# An antibody Fv against an Oligoflexus response regulator

The starting design is an antibody Fv whose two chains share the work of contacting the target, a response regulator from Oligoflexus, or possibly one domain of it.

Target: MNILICEDDEDLASMLAEKFLDYFDDSVCTLVANGDLAAKELDATAYDFINLDMNVPGMKGHQIIRHVRDGQGPNRRTPIILLSAEVDDSTEEFANQAVVKIHKPVHMEKLLEIAAVMTNTFPKAME

Starting design: VH: EVQLVESGGGLVKPGGSLKLSCAASGFTFSSFAMSWVRQTPEKRLEWVAMINQGGSSTYYPDSVKGRFTISRDNAKNTLYLQMSSLRSEDTAMYYCARYAGFQGLDYWGQGTLVTVSA VL: DIQMTQSPASQSASLGESVTITCLASQTIELILAWYQQKPGKSPQLLIYAASNLADGVPSRFSGSGSGTKFSFKISSLQAEDFVSYYCQQYLGTSFTFGGGTKLEIK

Modelled complex:
């Protein structure tokens, strides 16, 4: 499973990568700290799952999603989790786009369960 | 066209056993996790088993754990539910359902009736 | 286990009206909730997945919303075929649970 993580907070990015690698057997994480780099990576390489932060340098999370969904690249249908600090609970914004918006602070066990659901992997207990 | 057809239901006494089958067609069976869901006479829906795509992982609620076994044969496109030590509260319509991850349980069969009565 | 509390258990309405059905989860399920329709004598059919996404072929008069622990399902401009039963279901984690159901009856 190829996973892209776009997060400029190095501690959070490392924690996400560690948790995804432990949870998903045979997984590989690619980390980028900049939205423009994320967009270039997503245009060039197909991923199974994408974890985006809303606020990163360059393109913001919602702009990256629009770029990927409106373009002709390999990630038009790839599942996305969007991490946001905003209190807005609107889910209609991304209806039918395979995007789940999660409000910070991130509960890691729930994040991994949602990622499993979105990638058609049945969730497993964290022990 | 996705189709799921259950069979093997019937009348059984308490303590008895039954094996249900679900024949799948119209999709790549081995690409989907599969589930059994039952509906009681009171119309309550209860999940009873889940099996992953390859059949290596199975999951059950406490109410049936140790008594029910879900299995699959990907070469025959068939899902199974082995039920043993049956109780009157196991009386229900048993549905085979396809698990599509984010899209939930997207296709259901018509069901097979299991009645457990003295 | 995550318990789902669905209300109301039954509701009467007239053709052309709108109705709203509610499900409460005992703990957060984020948005991993589905809504099913069940006609008498038939199996459940998926209407809505991930709280707000319409399944293929489902009319736009059906909608869902919510996240966390509170979810709503709405039918706008009720048609005769809509007076049947509806169930919510959470599918986050290692177990699934359903709401108790709502029977919608024509007034």
């Amino acid at each position: 499973m190829n996973i892209l993580i776009c997060e400029d907070d190095e501690d959070l990015a490392s924690m996400l990568a560690e948790k995804f690698l432990d949870y998903f057997d045979d997984s590989v994480c690619t980390l980028v700290a900049n939205g423009d780099l994320a967009a270039k990576e997503l245009d060039a390489t197909a991923y199974d799952f994408i974890n985006l932060d809303m606020n990163v340098p360059g393109m913001k999370g919602h702009q990256i999603i629009r770029h990927v969904r409106d373009g002709q690249g390999p990630n038009r249908r790839t599942p996305i989790i969007l991490l946001s600090a905003e209190v807005d609970d609107s889910t209609e914004e991304f209806a039918n786009q395979a995007v789940v918006k999660i409000h910070k602070p991130v509960h890691m066990e729930k994040l991994l369960e949602i990622a499993a659901v979105m990638t058609n992997t049945f969730p497993k207990a964290m022990e | 066209e996705v189709q799921l057809v259950e069979s093997g239901g019937g009348l059984v006494k308490p303590g008895g056993s039954l094996k249900l089958s679900c024949a799948a067609s119209g999709f790549t069976f081995s690409s989907f996790a599969m589930s059994w869901v039952r509906q009681t006479p009171e119309k309550r829906l209860e999940w009873v088993a889940m099996i992953n795509q390859g059949g290596s992982s199975t999951y059950y609620p406490d109410s049936v754990k140790g008594r029910f076994t879900i299995s699959r044969d990907n070469a025959k496109n068939t899902l199974y539910l082995q039920m043993s030590s049956l109780r009157s509260e196991d009386t229900a319509m048993y549905y085979c359902a396809r698990y599509a991850g984010f899209q939930g349980l997207d296709y259901w069969g018509q069901g097979t009736l299991v009645t457990v009565s003295a | 286990d995550i318990q789902m509390t669905q209300s109301p258990a039954s509701q009467s309405a007239s053709l052309g009206e709108s109705v709203t059905i509610t499900c409460l989860a005992s703990q957060t399920i984020e948005l991993i909730l589905a809504w099913y329709q069940q006609k008498p004598g038939k199996s459940p059919q998926l209407l809505i997945y991930a709280a707000s996404n319409l399944a293929d072929g489902v009319p736009s008069r059906f909608s869902g919303s919510g996240s966390g622990t509170k979810f709503s399902f709405k039918i706008s401009s009720l048609q005769a075929e809509d007076f049947v039963s509806y169930y919510c279901q959470q599918y986050l984690g290692t177990s699934f649970t359903f709401g108790g159901g709502t029977k919608l009856e024509i007034k």

Numbering runs sequentially along each chain. Binder residues are marked VH or VL, and unmarked ones are the target's. All structures here are models, and every effect on binding is a computational judgment of the modelled interface, not a measurement.

VH Met50, VH Tyr59, VH Tyr99 and VL Phe96 gather around Phe122 in a target loop. VL Glu30, VL Ile32, VL Tyr91 and VL Leu92 cover a helix bearing Lys110, Glu113, Ile114 and Val117. VH Phe102 spans Met118 on that helix and Val100 on a strand, while VL Asn53 hydrogen-bonds to the backbone of Asn96 in another loop.

## 1. VL Leu92 to Tyr

What happens when VL Leu92, in CDR-L3, becomes Tyr?

Result: The design is predicted to bind far worse. The leucine lies against Lys110, Glu113 and Ile114, whereas the variant cannot be placed reliably on the target. A long, rigid ring may fit this helix surface poorly. The starting design remains the running best.

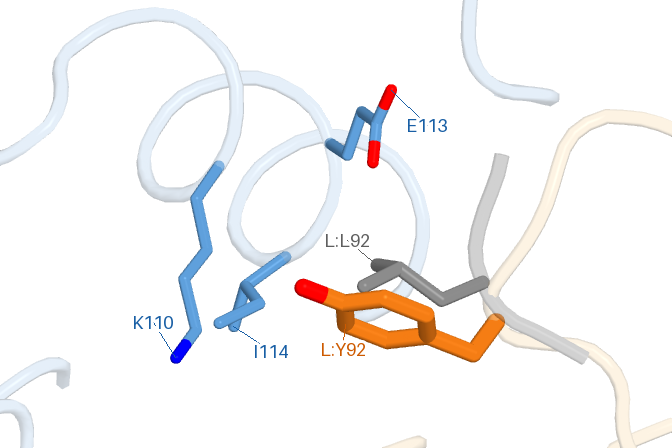
VL Leu92 to Tyr beside Lys110, Glu113 and Ile114, with the old side chain gray, the new one orange and target residues blue. Each close-up shows one of several predicted models, with close polar atoms joined by dashes; the description keeps to bonds found in a majority of the models.

## 2. VH Ser57 to Ala and Gly101 to Tyr

How does the binder fare with VH Ser57 to Ala in CDR-H2 and VH Gly101 to Tyr in CDR-H3?

Result: The pair is expected to help, and becomes the running best. The serine has no consistent contact, but the alanine meets Phe122. The glycine only grazes Val117 and Asn120, while the tyrosine rests against both, plus Thr121 and Phe122. Added nonpolar contact may explain the gain, though neither edit can be credited alone.

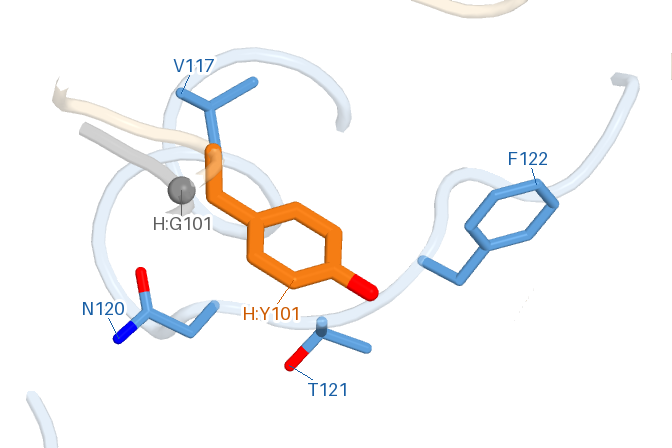
VH Gly101 to Tyr with Val117, Asn120, Thr121 and Phe122.

## 3. VL Asn53 to Leu

What does changing VL Asn53 to Leu do in CDR-L2?

Result: Binding is predicted to weaken sharply, and the edit is dropped. The asparagine touches Asn96 and hydrogen-bonds to its backbone; with leucine, no dependable binding arrangement emerges. Leucine is similar in size but its side chain cannot make that bond, suggesting that polarity matters here.

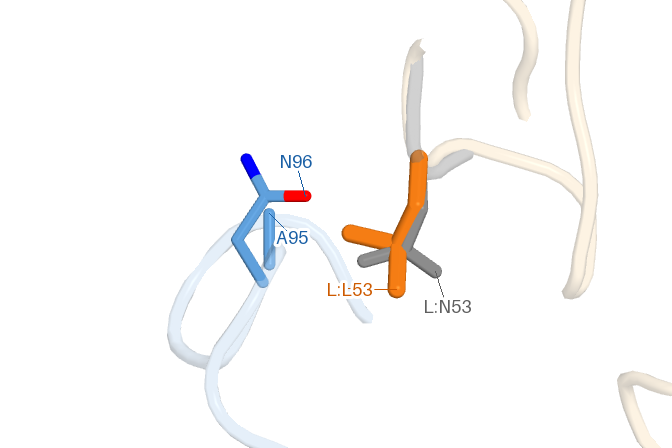
VL Asn53 to Leu near Ala95 and Asn96, with the variant laid onto the earlier pose.

## 4. VH Phe102 to Leu

How does VH Phe102 to Leu play out in CDR-H3?

Result: This edit is expected to hurt badly and is not kept. The phenylalanine presses against Val100, Val117 and Met118, with a main-chain hydrogen bond to Val117. Leucine loses the bond and only brushes these residues and Ala98. It is hydrophobic too, but probably too small to fill the space between helix and strand.

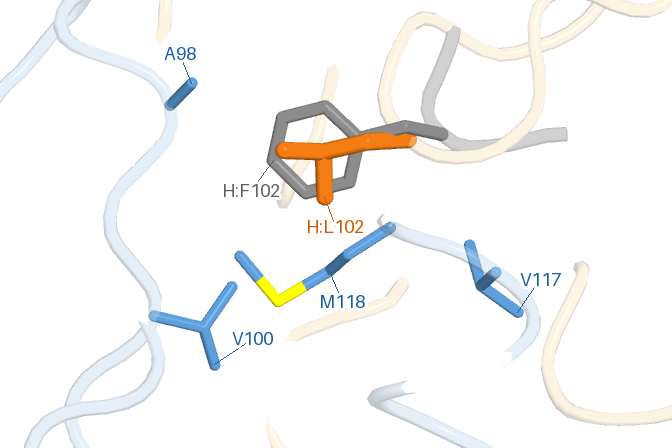
VH Phe102 to Leu among Ala98, Val100, Val117 and Met118.

## 5. VH Phe102 to Thr

What about VH Phe102 to Thr?

Result: The variant is predicted to bind much worse, so phenylalanine stays. The ring's contacts with Val100, Val117 and Met118 give way to an uncertain placement of the whole binder. Threonine is shorter than leucine and partly polar, which again suggests that this patch needs nonpolar bulk.

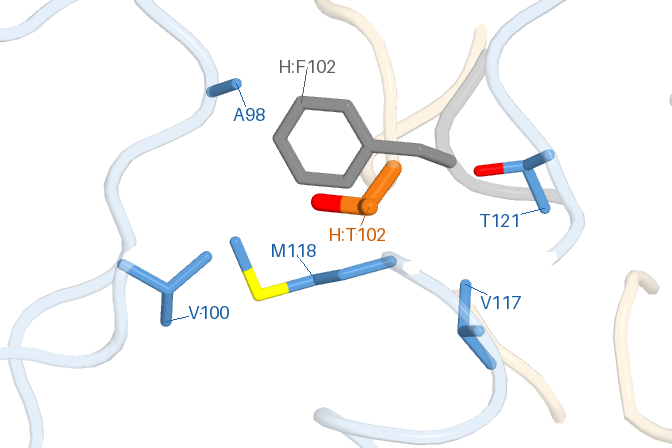
VH Phe102 to Thr with Ala98, Val100, Val117, Met118 and Thr121.

## 6. VL Thr94 to Arg

What follows from VL Thr94 to Arg in CDR-L3?

Result: The edit is predicted to strengthen binding and joins the running best. The threonine touches Pro123. Arginine keeps that contact, extends along Lys124 and Ala125, and forms a salt bridge with Glu109. Its reach and positive charge plausibly outweigh contacts lost elsewhere: VH Tyr59 with Ala125, VH Phe102 with Val100, and VL Leu31 with Thr91.

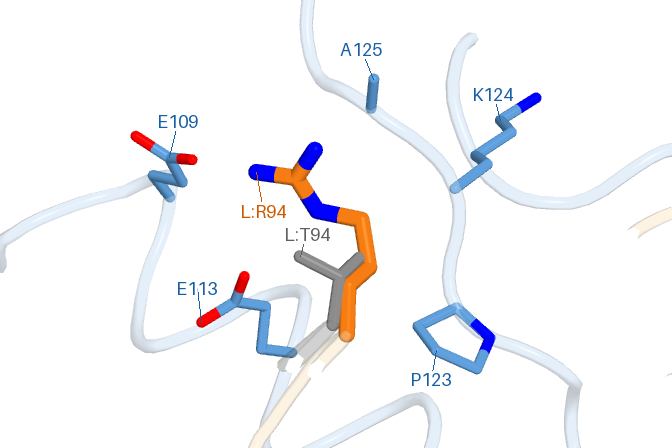
VL Thr94 to Arg with Glu109, Glu113, Pro123, Lys124 and Ala125.

## 7. VL Leu92 to Ile

What is the effect of VL Leu92 to Ile?

Result: It is expected to hurt greatly and is discarded. Leucine's fit against Lys110, Glu113 and Ile114 is replaced by a complex too uncertain to interpret. Isoleucine is the same size but branches nearer the backbone. Together with the tyrosine result, this suggests that the helix selects for leucine's shape.

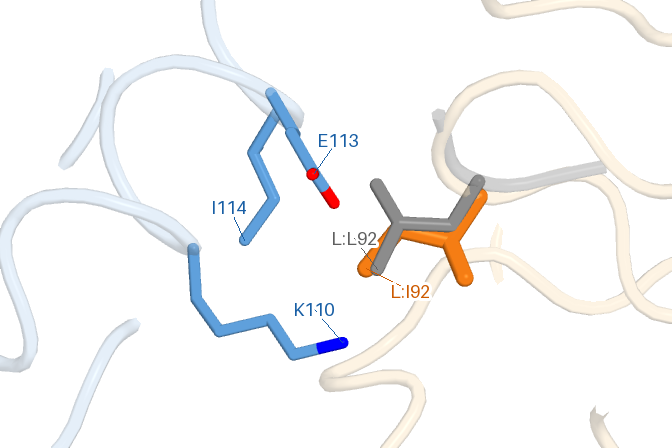
VL Leu92 to Ile beside Lys110, Glu113 and Ile114.

## 8. Edits in CDR-H3 and CDR-L2

How do VH Tyr101 to Ile, VH Phe102 to Val, VL Ser52 to Asn and VL Asn53 to Pro work together?

Result: The combination is predicted to bind far worse, and none of it is kept. The binder sits differently. VH Ile101 trades the tyrosine's site around Val117 and Asn120 for Asn96 and Met126, still touching Phe122. VH Val102 leaves Ala98, Val117 and Met118 for Val100 and Phe122. VL Asn52 and VL Pro53 move from the Asn96 loop to Lys110 and to Val100 and Ile114, respectively. No single edit can be blamed.

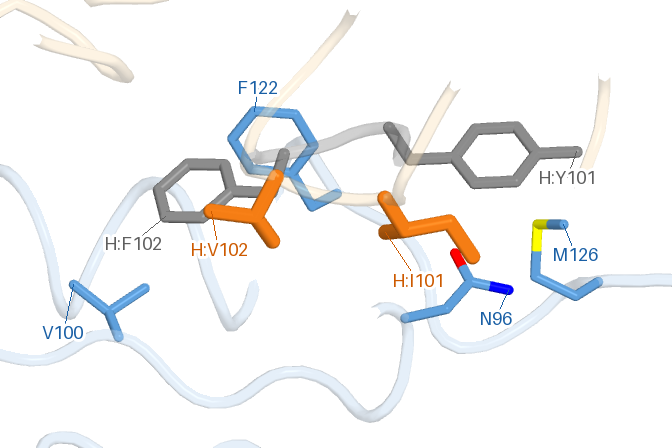
VH Tyr101 to Ile and Phe102 to Val with Asn96, Val100, Phe122 and Met126, the old binder laid onto the new pose.

## 9. VH Tyr101 to Ser

What comes of changing VH Tyr101 to Ser?

Result: A large loss of binding is predicted, so tyrosine stays. Serine hydrogen-bonds to the backbone of Val117 and Asn120 but gives up the ring's contacts with Thr121 and Phe122. VH Gln53 gains bonds to Asn120, while VH Phe102 loses its bond to Val117. The new bonds may come at the expense of how CDR-H3 sits.

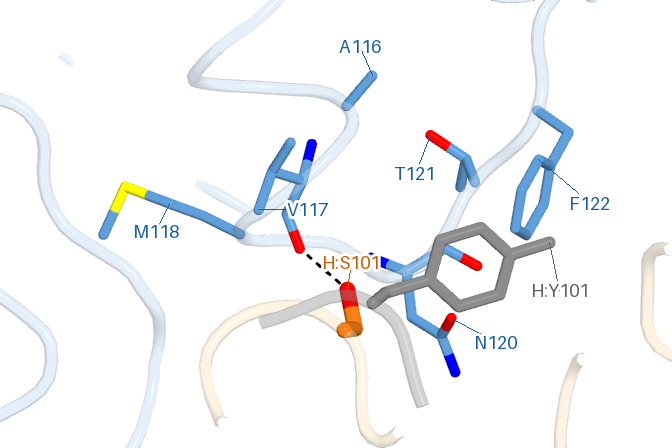
VH Tyr101 to Ser with Ala116, Val117, Met118, Asn120, Thr121 and Phe122.

## 10. VH Tyr101 to Leu

And VH Tyr101 to Leu?

Result: This too is predicted to bind much worse and is set aside. Tyrosine lies across Val117, Asn120, Thr121 and Phe122, but the leucine variant finds no trustworthy placement. Hydrophobicity alone seems insufficient, and a branched side chain may sit awkwardly where a flat ring fits.

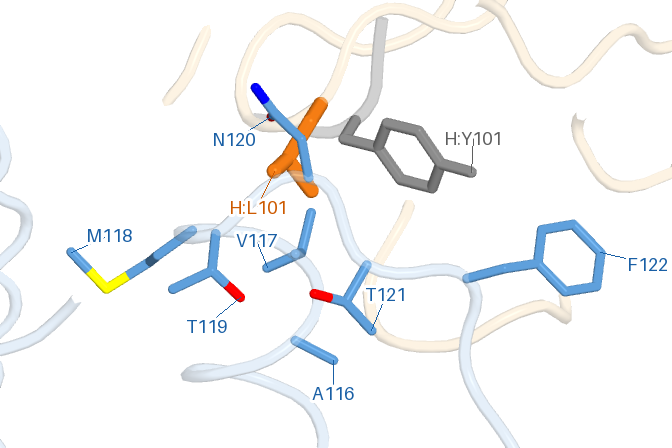
VH Tyr101 to Leu beside target residues Ala116 through Phe122, with the variant laid onto the earlier pose.

## 11. VH Ala100 to Arg

How does CDR-H3 respond to VH Ala100 to Arg?

Result: The edit is expected to hurt severely and is not adopted. The alanine makes only glancing contact with Asn120. Arginine instead meets Ala95, with the binder in a different orientation. The original arrangement may have no room for a long, charged side chain here.

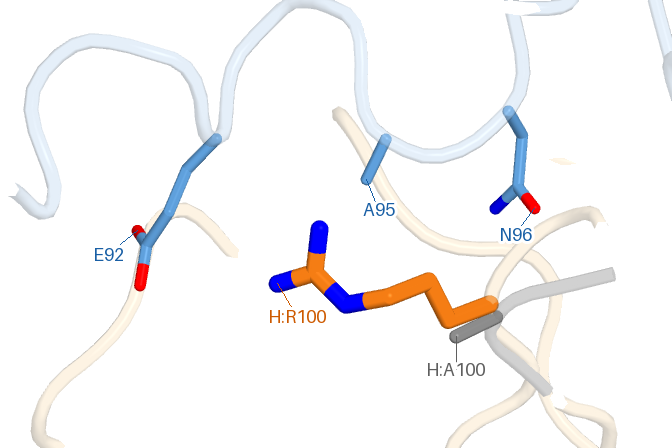
VH Ala100 to Arg with Glu92, Ala95 and Asn96, the old binder laid onto the new pose.

## 12. VH Thr58 to Ile

What does VH Thr58 to Ile do in CDR-H2?

Result: Predicted binding is essentially unchanged, and the running best stands. Threonine skims Phe122 and isoleucine has no lasting contact, so the position appears peripheral. Elsewhere, VH Gln53 and VH Tyr101 gain bonds to the Asn120 backbone, while VL Arg94 loses its salt bridge, hinting that the bridge is not essential.

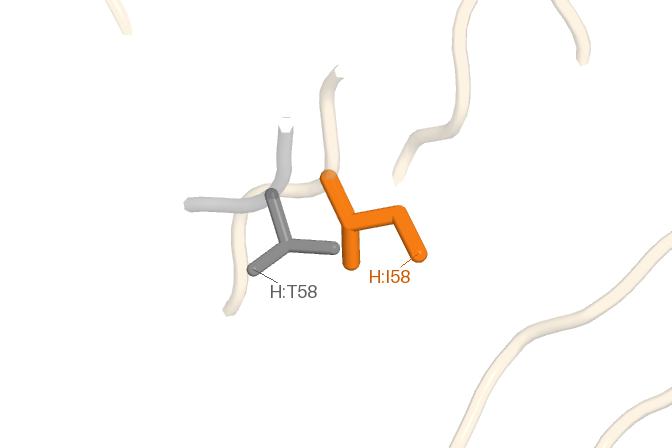
VH Thr58 to Ile, with no target residue close enough to be drawn.

## 13. VL Ile32 to Met and Leu54 to Ile

What happens with VL Ile32 to Met in CDR-L1 and VL Leu54 to Ile in CDR-L2?

Result: The pair is predicted to weaken binding greatly, and both are dropped. Beforehand, VL Ile32 rests on Val117 and VL Leu54 just reaches Asn96; afterwards the binder has no reliable position. Flexible methionine may cover the helix less snugly, but the two effects cannot be separated.

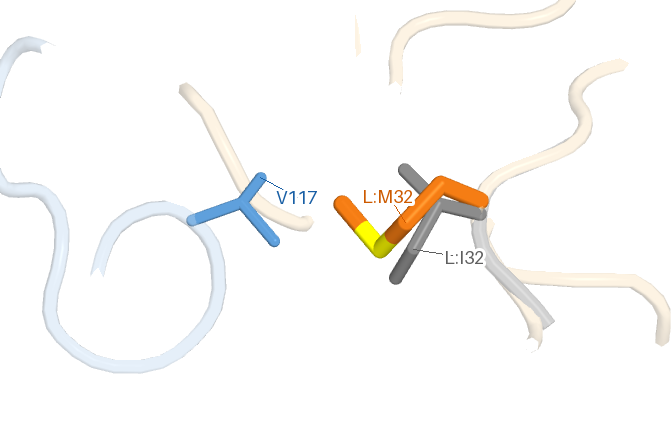
VL Ile32 to Met near Val117, with the variant laid onto the earlier pose.

## 14. VL Asn53 to Ser

How does VL Asn53 to Ser compare?

Result: The design is predicted to bind better and becomes the running best. By this stage the asparagine touches Asn96 without bonding to its backbone. Serine keeps the contact and restores the bond, while VH Phe102 regains close contact with Val100 and Val117. A short hydroxyl side chain, unlike leucine, may let the binder settle against this loop.

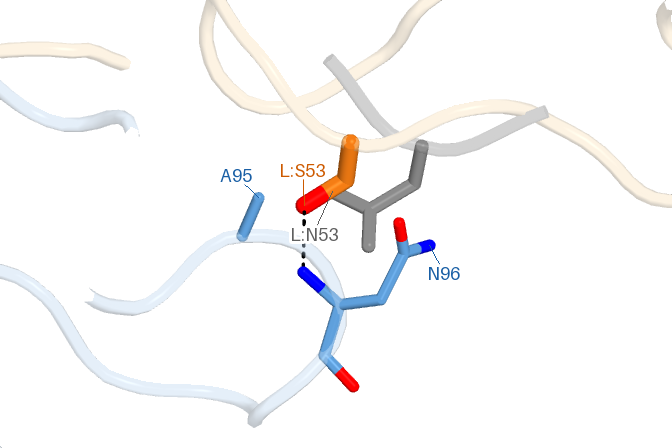
VL Asn53 to Ser beside Ala95 and Asn96.

## 15. Edits in CDR-H3, CDR-L1 and CDR-L2

What is the joint effect of VH Tyr101 to Gly, VH Gln103 to Tyr, VL Leu31 to Asn and VL Ser53 to Asn?

Result: The design is predicted to bind about as well, and the running best is retained. VH Gly101 gives up most of the tyrosine's contact, and VH Tyr103 brushes Arg77 and Pro79 where glutamine had no regular partner. VL Asn31 loses Thr91, keeps Val100 and bonds to the Val99 backbone. VL Asn53 extends backbone bonding from Asn96 to Gln97 and Ala98. Polar gains may offset the lost packing.

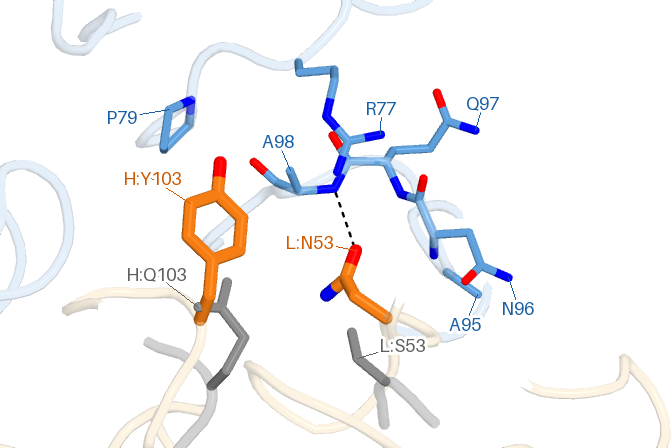
VL Ser53 to Asn and VH Gln103 to Tyr with Arg77, Pro79, Ala95, Asn96, Gln97 and Ala98.

## 16. VH Tyr101 to His and Phe102 to Asp

What do VH Tyr101 to His and VH Phe102 to Asp do together?

Result: They are expected to hurt heavily and are rejected. The original rings cover Val100, Val117, Met118 and the Phe122 loop, whereas the variant has no credible placement. Burying aspartate's charge in a nonpolar patch is probably costly, though histidine may contribute too.

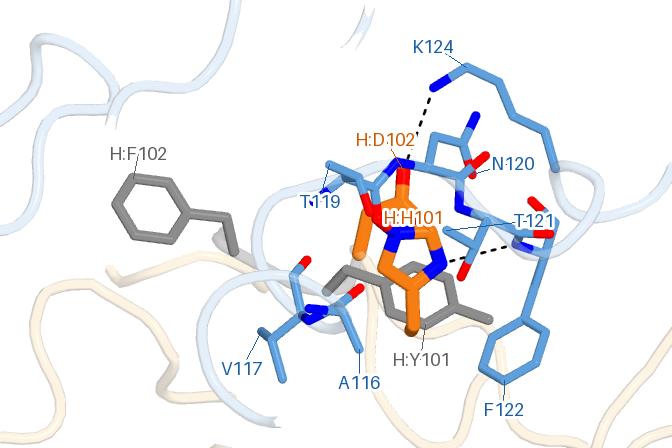
VH Tyr101 to His and Phe102 to Asp with Ala116, Val117, Thr119, Asn120, Thr121, Phe122 and Lys124.

## 17. Edits in CDR-H3, CDR-L1 and CDR-L2

How does the binder fare with VH Tyr101 to Gly, VL Thr28 to Val, VL Leu31 to Gln and VL Leu54 to Tyr?

Result: The set is predicted to strengthen binding and is carried forward. VL Gln31 keeps leucine's contacts with Thr91 and Val100 and adds a hydrogen bond to the Lys101 backbone. VL Val28 and VL Tyr54 preserve main-chain bonds to Lys110 and Asn96, respectively. VH Gly101 only grazes Val117 and Asn120, and VH Tyr99 now meets Phe122, perhaps standing in for the removed ring. The glutamine's bond is a plausible contributor, but no edit is isolated.

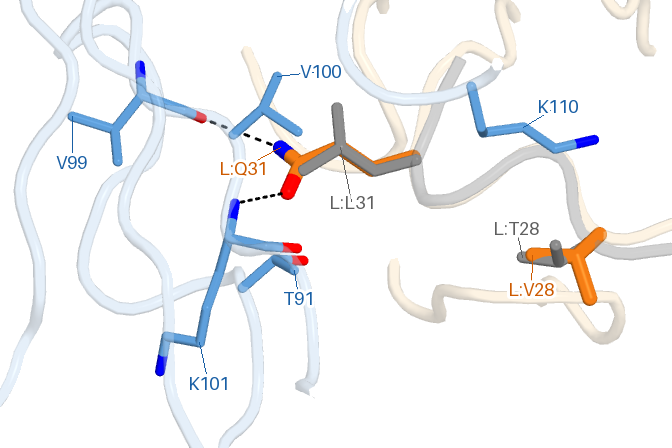
VL Leu31 to Gln and Thr28 to Val with Thr91, Val99, Val100, Lys101 and Lys110.

## The overall best

Design 17 is the overall best, predicted to bind far better than the start, with a confidently modelled interface. It carries VH Ala57, VL Val28, VL Gln31, VL Ser53, VL Tyr54 and VL Arg94, with VH position 101 back at glycine.

Final design: VH: EVQLVESGGGLVKPGGSLKLSCAASGFTFSSFAMSWVRQTPEKRLEWVAMINQGGSATYYPDSVKGRFTISRDNAKNTLYLQMSSLRSEDTAMYYCARYAGFQGLDYWGQGTLVTVSA VL: DIQMTQSPASQSASLGESVTITCLASQVIEQILAWYQQKPGKSPQLLIYAASSYADGVPSRFSGSGSGTKFSFKISSLQAEDFVSYYCQQYLGRSFTFGGGTKLEIK

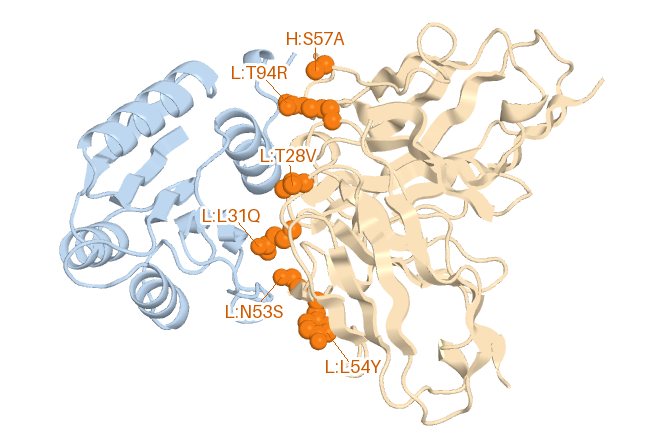
The whole final complex, with the target pale blue, the binder pale orange and side chains that differ from the start as orange spheres.

## What does this target want from a binder?

The predictions favor a nonpolar center: VH Phe102 against Ala98, Val100 and Met118, VL Leu92 along the helix with VL Ile32 and VL Tyr91 nearby, and a cradle for Phe122 that includes VH Met50, VH Tyr59 and VH Tyr99.

Around it, they favor polar side chains that reach target backbone, such as VL Ser53 at Asn96 and, less certainly, VL Gln31 at Lys101. Arginine is preferred to threonine at VL 94, although it ends up against Phe122 without its salt bridge. VH 101 accommodates glycine or tyrosine.

The predictions argue against smaller residues at VH 102, tyrosine or isoleucine at VL 92, leucine at VL 53, serine or leucine at VH 101, and arginine at VH 100. Even conservative swaps in the center can be costly, so shape appears to matter as much as hydrophobicity.